Substitutions in a nanobody directed against bacilliredoxin CHU_0972

The target was bacilliredoxin CHU_0972 from Cytophaga hutchinsonii.

Target sequence: MYPEQLVAPMKAELANAGFTELTTPEAVEAFMKKPGTSMIVINSVCGCAAGTARPGVRKSLEHSKLPAHLGTVFAGVDKEAVNKAREYTLPYPPSSPAIAVFKDGNLVHFVERHHIEGRSADMIATHLKMVYDEL

Starting nanobody, numbered sequentially along the chain: ELQLVESGGGLVQAGGSLTVSCAASGFSLSMAVVGWSRQAPGKERELVAMISLLGTTRYADTVEGRFTISRDNAKNTLYLQMNSLKPEDTAMYYCVASLFGASSGNLSDYDYWGQGTQVTVSG

Co-folded model of the target and the binder:
Amino acid sequence: MYPEQLVAPMKAELANAGFTELTTPEAVEAFMKKPGTSMIVINSVCGCAAGTARPGVRKSLEHSKLPAHLGTVFAGVDKEAVNKAREYTLPYPPSSPAIAVFKDGNLVHFVERHHIEGRSADMIATHLKMVYDEL
Amino acid sequence: ELQLVESGGGLVQAGGSLTVSCAASGFSLSMAVVGWSRQAPGKERELVAMISLLGTTRYADTVEGRFTISRDNAKNTLYLQMNSLKPEDTAMYYCVASLFGASSGNLSDYDYWGQGTQVTVSG
Repeated sequence: MYPEQLVAPMKAELANAGFTELTTPEAVEAFMKKPGTSMIVINSVCGCAAGTARPGVRKSLEHSKLPAHLGTVFAGVDKEAVNKAREYTLPYPPSSPAIAVFKDGNLVHFVERHHIEGRSADMIATHLKMVYDEL
Repeated sequence: ELQLVESGGGLVQAGGSLTVSCAASGFSLSMAVVGWSRQAPGKERELVAMISLLGTTRYADTVEGRFTISRDNAKNTLYLQMNSLKPEDTAMYYCVASLFGASSGNLSDYDYWGQGTQVTVSG
């Protein structure tokens, strides 16, 4: 169990950027029922989340075209919400951090931990902007 | 390290069919804009088919209706099914990829190229 003092600023990093924190499976279900395009960030305490995934995602939001709905779940903290979100990314195995992009509830793009490790935040941001342009 | 390796080329009679494959390593095809380019003897390179990041396919007018591009993300492999082959389709076929920037049919946007596989259509 992670200390709340460690997790709170990591959650705030995305929440302050406009992401809805999805802390229960019911919240995830309600989010996934929204029409149009959505993105869920599977947040985590790990270094590649801190150095690459979160800052890359935040930078990508500078783009003119974005997913209509932005949500996040926190791996290792909100376990039930994360398990529910991962039902929507099958058959991909569990991955954190991860970024899932959806069109009308269907997964259209999934960025796994191994795609994030070894990349810069700028590289992730550029990639996501290209994904947003196709939504 | 990033590699693209084509296979499946060969000699085929006009009107015949052939599938070429491209195995990718060092990156996931799902994270790239991918396609097939070809160069016939004495001709410029030409992008014949591509798949966008979200799976949209596009084809050159010269092959549309005859060629089908597909990818298998689990096997990290790109395919080109070529039907109703013509002598004009004789070319070296290259697997191409762009991790960034490729949003059009411009070959200059594709930074990664395989070694190629020869397709020769006789008859």

All structures and binding outcomes reported here were computed, and none was measured.

The binder was first modified through L53N, and its predicted affinity fell sharply. In CDR2, Leu53 had rested against the target's helical residues His127 and Met130 while its backbone hydrogen-bonded to target Glu134. With asparagine, the nanobody could not be placed reliably, suggesting that a small polar amide was a poor substitute for leucine's nonpolar surface.

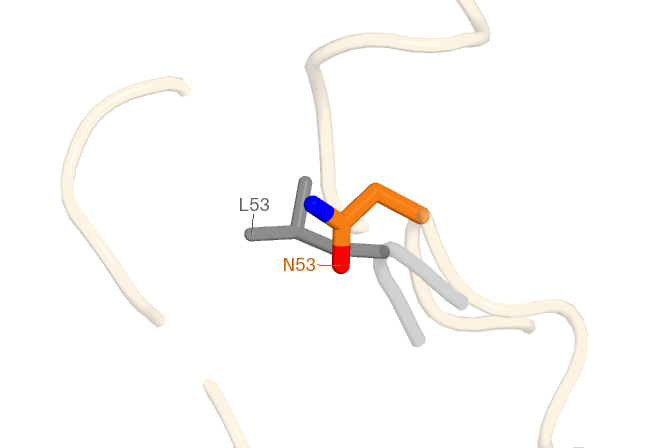
L53N is shown with the old binder overlaid on the new pose, the old side chain gray and the new orange; target residues, otherwise blue, are too distant to appear. Dashes in these pictures mark polar contacts in a single prediction; only those that persist from model to model count as bonds in the text.

Versus the incumbent, still the starting design, S28D with L54N was predicted to bind far worse. Ser28 in CDR1 had hydrogen-bonded to target His115, and Leu54 in CDR2 had lain against target Val108, Val131 and Glu134. No dependable binding mode emerged. Removing a leucine from between two valines was a plausible cause, but its effect could not be separated from that of the new charge.

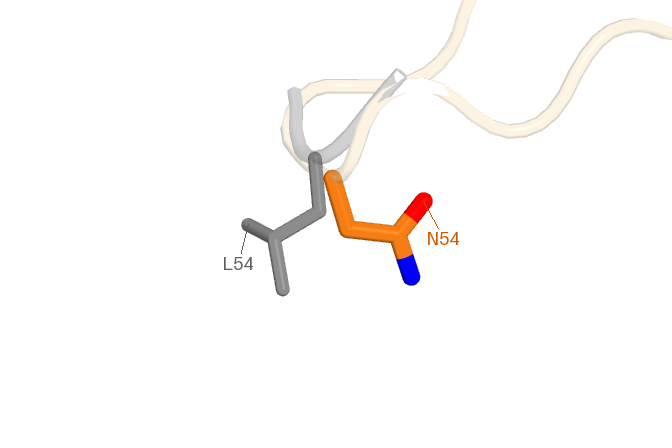
L54N is shown with the old binder overlaid on the new pose and no target residue in range.

The S52R variant gained predicted affinity and became the incumbent. In CDR2, serine's hydrogen bond to target Glu134 gave way to arginine packing against the same residue. Binder Thr56 now hydrogen-bonded to that glutamate, while Leu53 reached target Val131 and Leu54 reached target Leu135. The longer side chain appeared to seat the whole loop better at the end of the target helix.

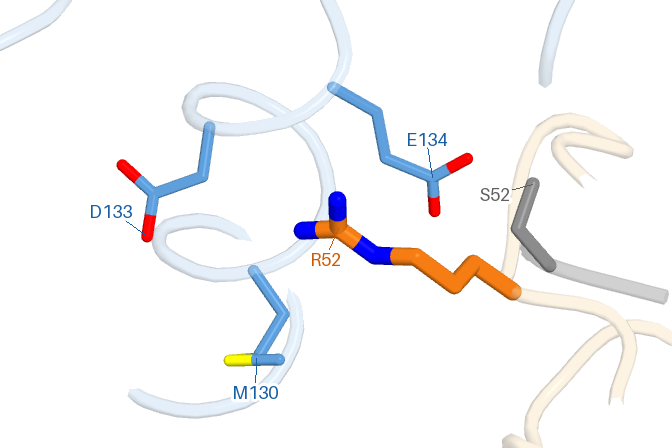
S52R is shown with target Met130, Asp133 and Glu134.

With T56S and S103R engineered into it, the binder was modelled as an essentially unchanged partner, and the pair was not kept. In CDR3, Ser103 had only grazed target Met130, whereas Arg103 formed a salt bridge with target Asp133. Binder Arg52 gained another with target Glu134, but position 56 lost its hydrogen bond, so gains and losses may have cancelled.

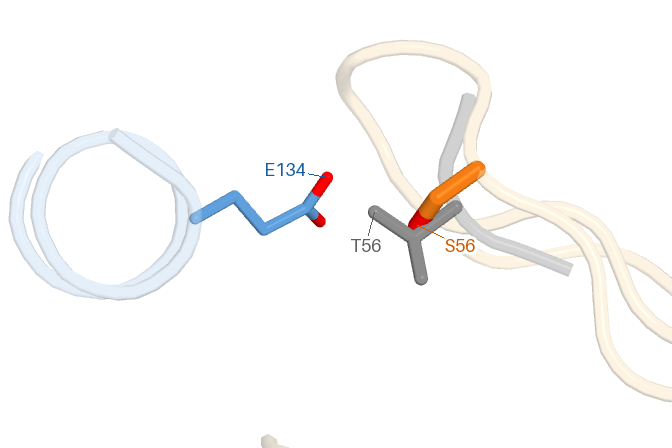
T56S is shown with target Glu134.

Together, A32I, T56S, A102R and S103R made predicted binding stronger, and all four were carried forward. This time Ser56 kept the hydrogen bond to target Glu134, and Arg103 lay against target Met130. Arg102 only brushed the target, and position 32 in CDR1 made no lasting contact before or after. Binder Phe27 gained packing with target His115, and Phe100 with target Ile124. Better seating of these rings may have helped, although no single substitution could be credited.

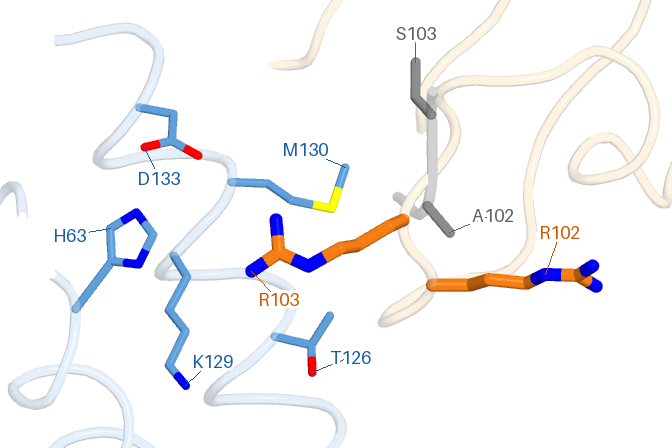
S103R and A102R are shown with target His63, Thr126, Lys129, Met130 and Asp133, the old binder overlaid on the new pose.

The combination of R52Q, L53Y, G55V and G101M was predicted to be a major setback. It replaced the CDR2 side chains that met target His127, Met130 and Glu134, and added bulk at two glycines that had skimmed the target. The variant had no reliable placement. Crowding or altered loop shapes could have been responsible, since glycine permits backbone angles that other residues resist.

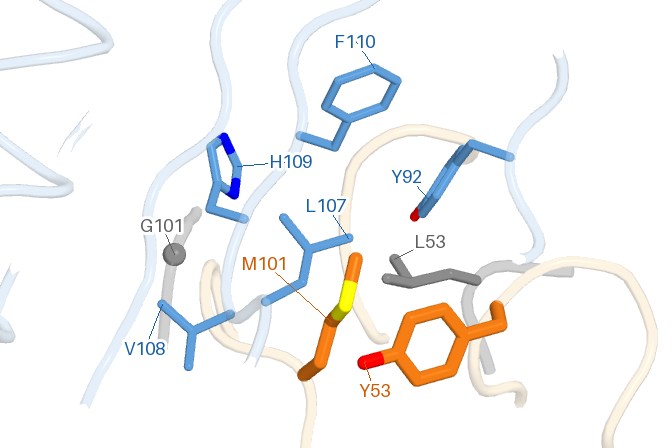
G101M and L53Y are shown with target Tyr92, Leu107, Val108, His109 and Phe110, the old binder overlaid on the new pose.

When CDR3 was modified through G101D and R102A, computed affinity fell. Both positions had touched the target helix only lightly, and Ala102 lost even that. Binder Phe100 exchanged target Arg119 and Ile124 for Thr126, and Phe27 left target His115. This disturbed aromatic packing apparently outweighed a new salt bridge from Arg52 to target Glu134.

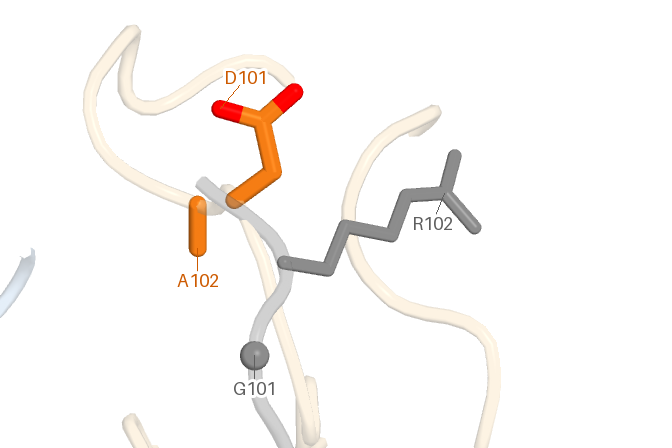
G101D and R102A are shown with the old binder overlaid on the new pose and no target residue in range.

Versus the incumbent, M31Y was predicted to bind far worse. Met31 in CDR1 had nestled among target Val111, His115 and His127. Tyrosine kept His115, packed against target Phe110, and hydrogen-bonded to that residue's backbone and to target Glu112, while binder Phe100 lost target Ile124. The flexible methionine probably filled this site in a way that a rigid ring could not, despite the added hydrogen bonds.

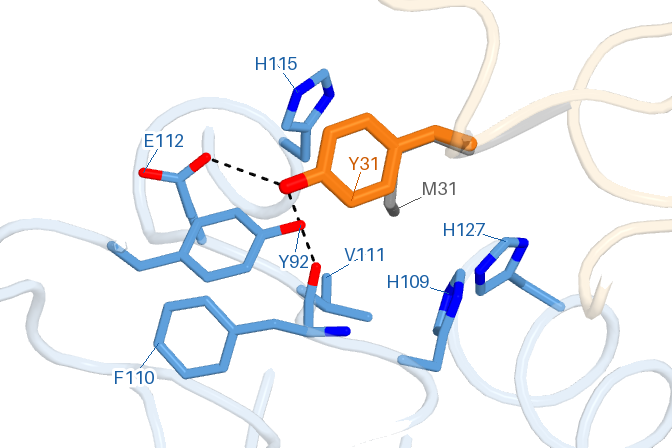
M31Y is shown with target residues including Phe110, Val111, Glu112, His115 and His127.

The variant carrying R58K and N106R gained predicted affinity and became the incumbent. Neither position, in CDR2 and CDR3 respectively, held a stable target contact before or after. However, the backbones of binder Gly55 and Ser56 formed hydrogen bonds to target Glu134, and Met31 traded target His127 for His109. The benefit therefore seemed indirect, perhaps arising from a closer fit of CDR2 around the glutamate.

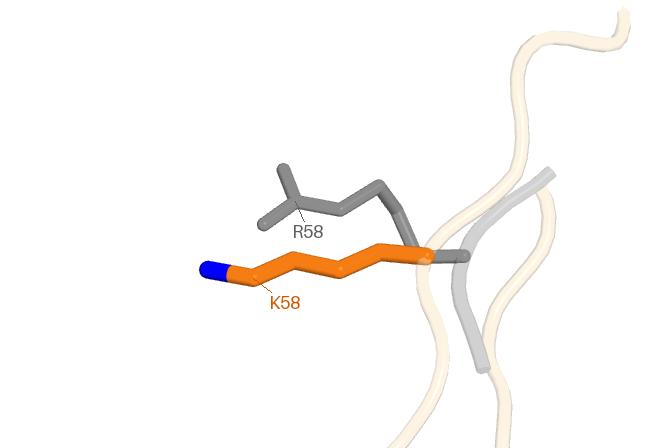
R58K is shown with no target residue in range.

With S56N introduced, the binder was expected to be an equivalent partner, and Ser56 was retained. Asparagine preserved the side-chain hydrogen bond to target Glu134, but the backbone bonds from binder positions 55 and 56 disappeared, while Met31 regained target His127. The position evidently tolerated another small polar residue.

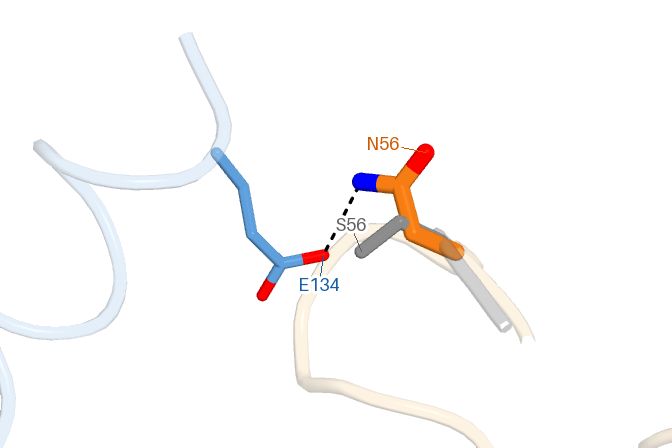
S56N is shown with target Glu134.

Jointly, L29I, S98A, S104G and G105Y made predicted binding no different and were set aside. Of these CDR1 and CDR3 residues, only Ser104 had reached the target, grazing Met130, and none of the replacements held a contact. Elsewhere, Met31 traded target His109 for His127, Phe100 traded target His115 for Met123, and Arg103 settled against target Met130, with no apparent net benefit.

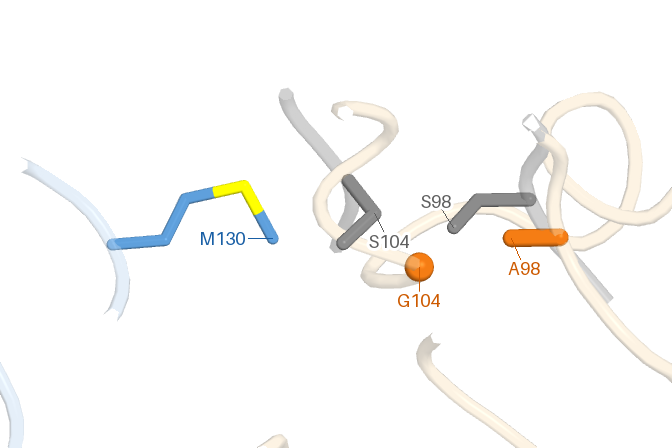
S104G and S98A are shown with target Met130.

The set L29I, R52S, S56T and S104G was a predicted setback. Ser52 recovered its original hydrogen bond to target Glu134, but Thr56 scarcely reached the glutamate and Gly55 lost its backbone bond to it. Ile29 and Gly104 stayed clear of the target. A loosened CDR2 was the likeliest explanation, which renewed contact between Ser28 and target His115 did not offset.

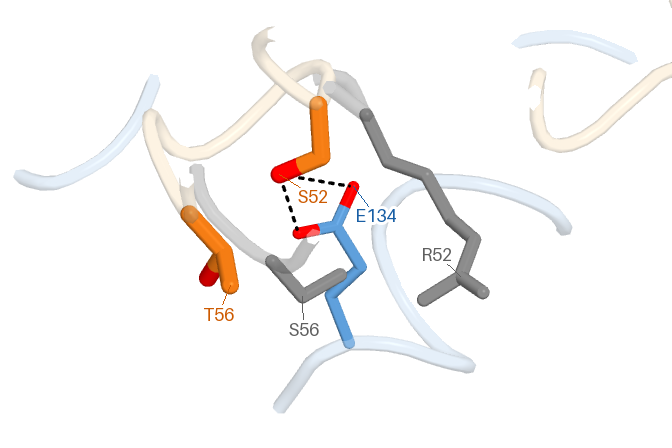
R52S and S56T are shown with target Glu134.

The binder was next modified through V34M and S104G, and its computed affinity held steady, leaving the incumbent in place. Position 34 in CDR1 made no lasting target contact with either side chain, and Gly104 gave up only a marginal one. Small rearrangements, including a move of Phe100 from target His115 to Met123, seemed to balance out.

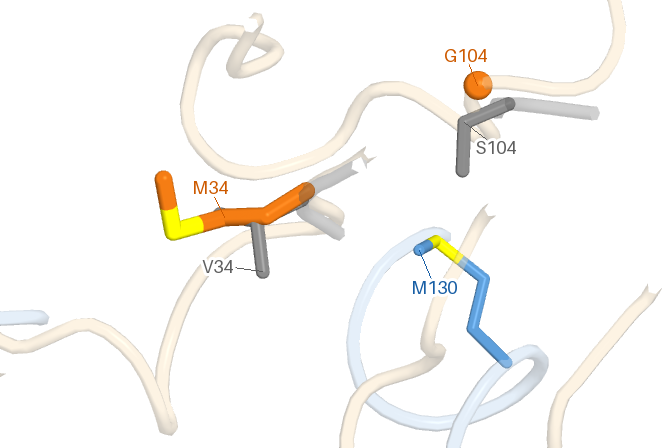
S104G and V34M are shown with target Met130.

Versus the incumbent, R52S with S104T was predicted to bind far worse. Ser52 again hydrogen-bonded to target Glu134, while the backbone bonds from binder Gly55 and Ser56 were lost. Thr104 had no stable target contact, though an indirect cost could not be excluded. Both reversions agreed with the earlier gain from S52R alone, supporting a role for arginine in organizing CDR2.

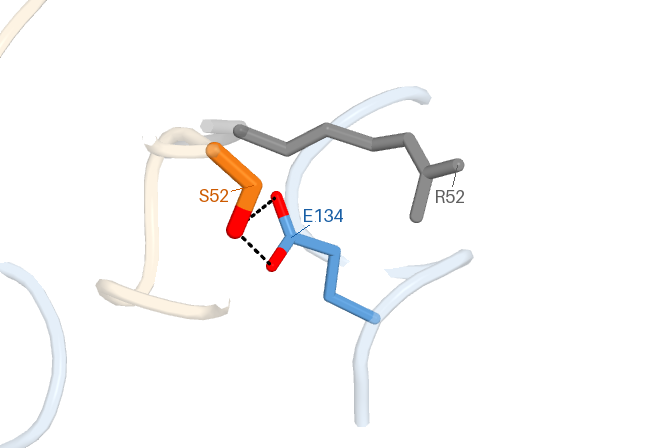
R52S is shown with target Glu134.

The variant with L53R, G55K, F100S and R102S lost much of its predicted affinity. Arg53 formed a salt bridge with target Glu134 but gave up leucine's packing against target His127 and Val131, and Lys55 lost the backbone bond to the glutamate. Phe100 had covered target His115, Arg119, Ile124 and His127, whereas Ser100, like Ser102, only skimmed the target. The binder shifted, and the added ion pair apparently could not replace the lost packing and hydrogen bonds.

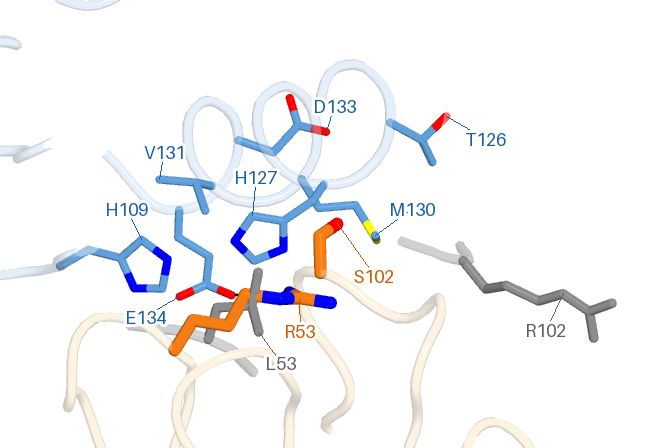
L53R and R102S are shown with target residues including His127, Met130, Val131, Asp133 and Glu134.

With S98A and S104G engineered into CDR3, the binder was modelled as a slightly tighter partner and became the incumbent. Neither new residue held a target contact, but Met31 regained target His127, Arg103 lay against target Met130, and Phe100 exchanged target His115 for Met123. A subtle loop adjustment may have been responsible. The same pair had brought no gain alongside L29I and G105Y, despite similar contact changes.

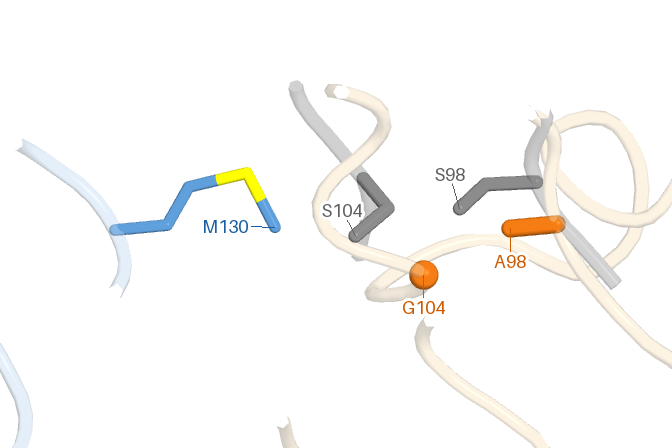
S104G and S98A are shown with target Met130.

Adding V34M and G105Y made predicted binding no different, and neither was kept. Neither the CDR1 nor the CDR3 position engaged the target before or after. Binder Phe27 lost its packing against target Arg119 without evident cost.

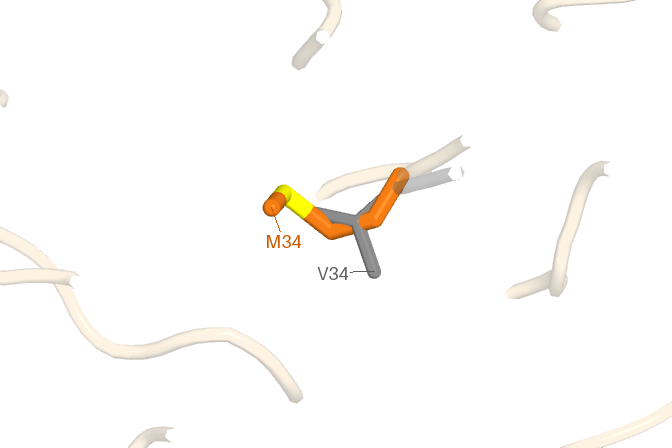
V34M is shown with no target residue in range.

The best design overall carried A32I, S52R, T56S, R58K, S98A, A102R, S103R, S104G and N106R. It was predicted to bind far better than the starting nanobody, and its interface was modelled with confidence.

Final sequence: ELQLVESGGGLVQAGGSLTVSCAASGFSLSMIVVGWSRQAPGKERELVAMIRLLGSTKYADTVEGRFTISRDNAKNTLYLQMNSLKPEDTAMYYCVAALFGRRGGRLSDYDYWGQGTQVTVSG

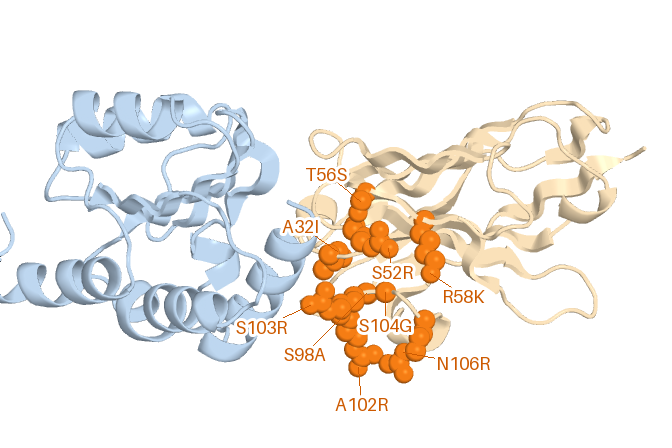
The final complex is shown with the target pale blue, the binder pale orange and side chains that differ from the start as orange spheres.

Overall, the predictions favored a CDR2 that enclosed target Glu134 and covered the nonpolar surface beside it. This meant arginine at binder position 52, leucine at 53 against target His127 and Met130, and leucine at 54 against target Val108, Val131 and Leu135. Glycine at 55 and a small polar residue at 56 completed the loop, whose backbone supplied hydrogen bonds to the glutamate. On the adjoining surface, they favored a flexible Met31 among target Val111, His115 and His127, an aromatic Phe27 against target His115 and Arg119, and Phe100 across target Arg119, Met123, Ile124 and His127. Binder Arg103 met target Met130 and Asp133, although its contribution was never isolated.

The predictions disfavored asparagine at binder position 53 and tyrosine at 31. They also disfavored combinations that made the CDR2 leucines polar, shortened Arg52 or Phe100, or enlarged Gly55 or Gly101. Positions outside the interface were generally more tolerant and sometimes helped indirectly, whereas new hydrogen bonds or salt bridges did not rescue variants that gave up the central packing.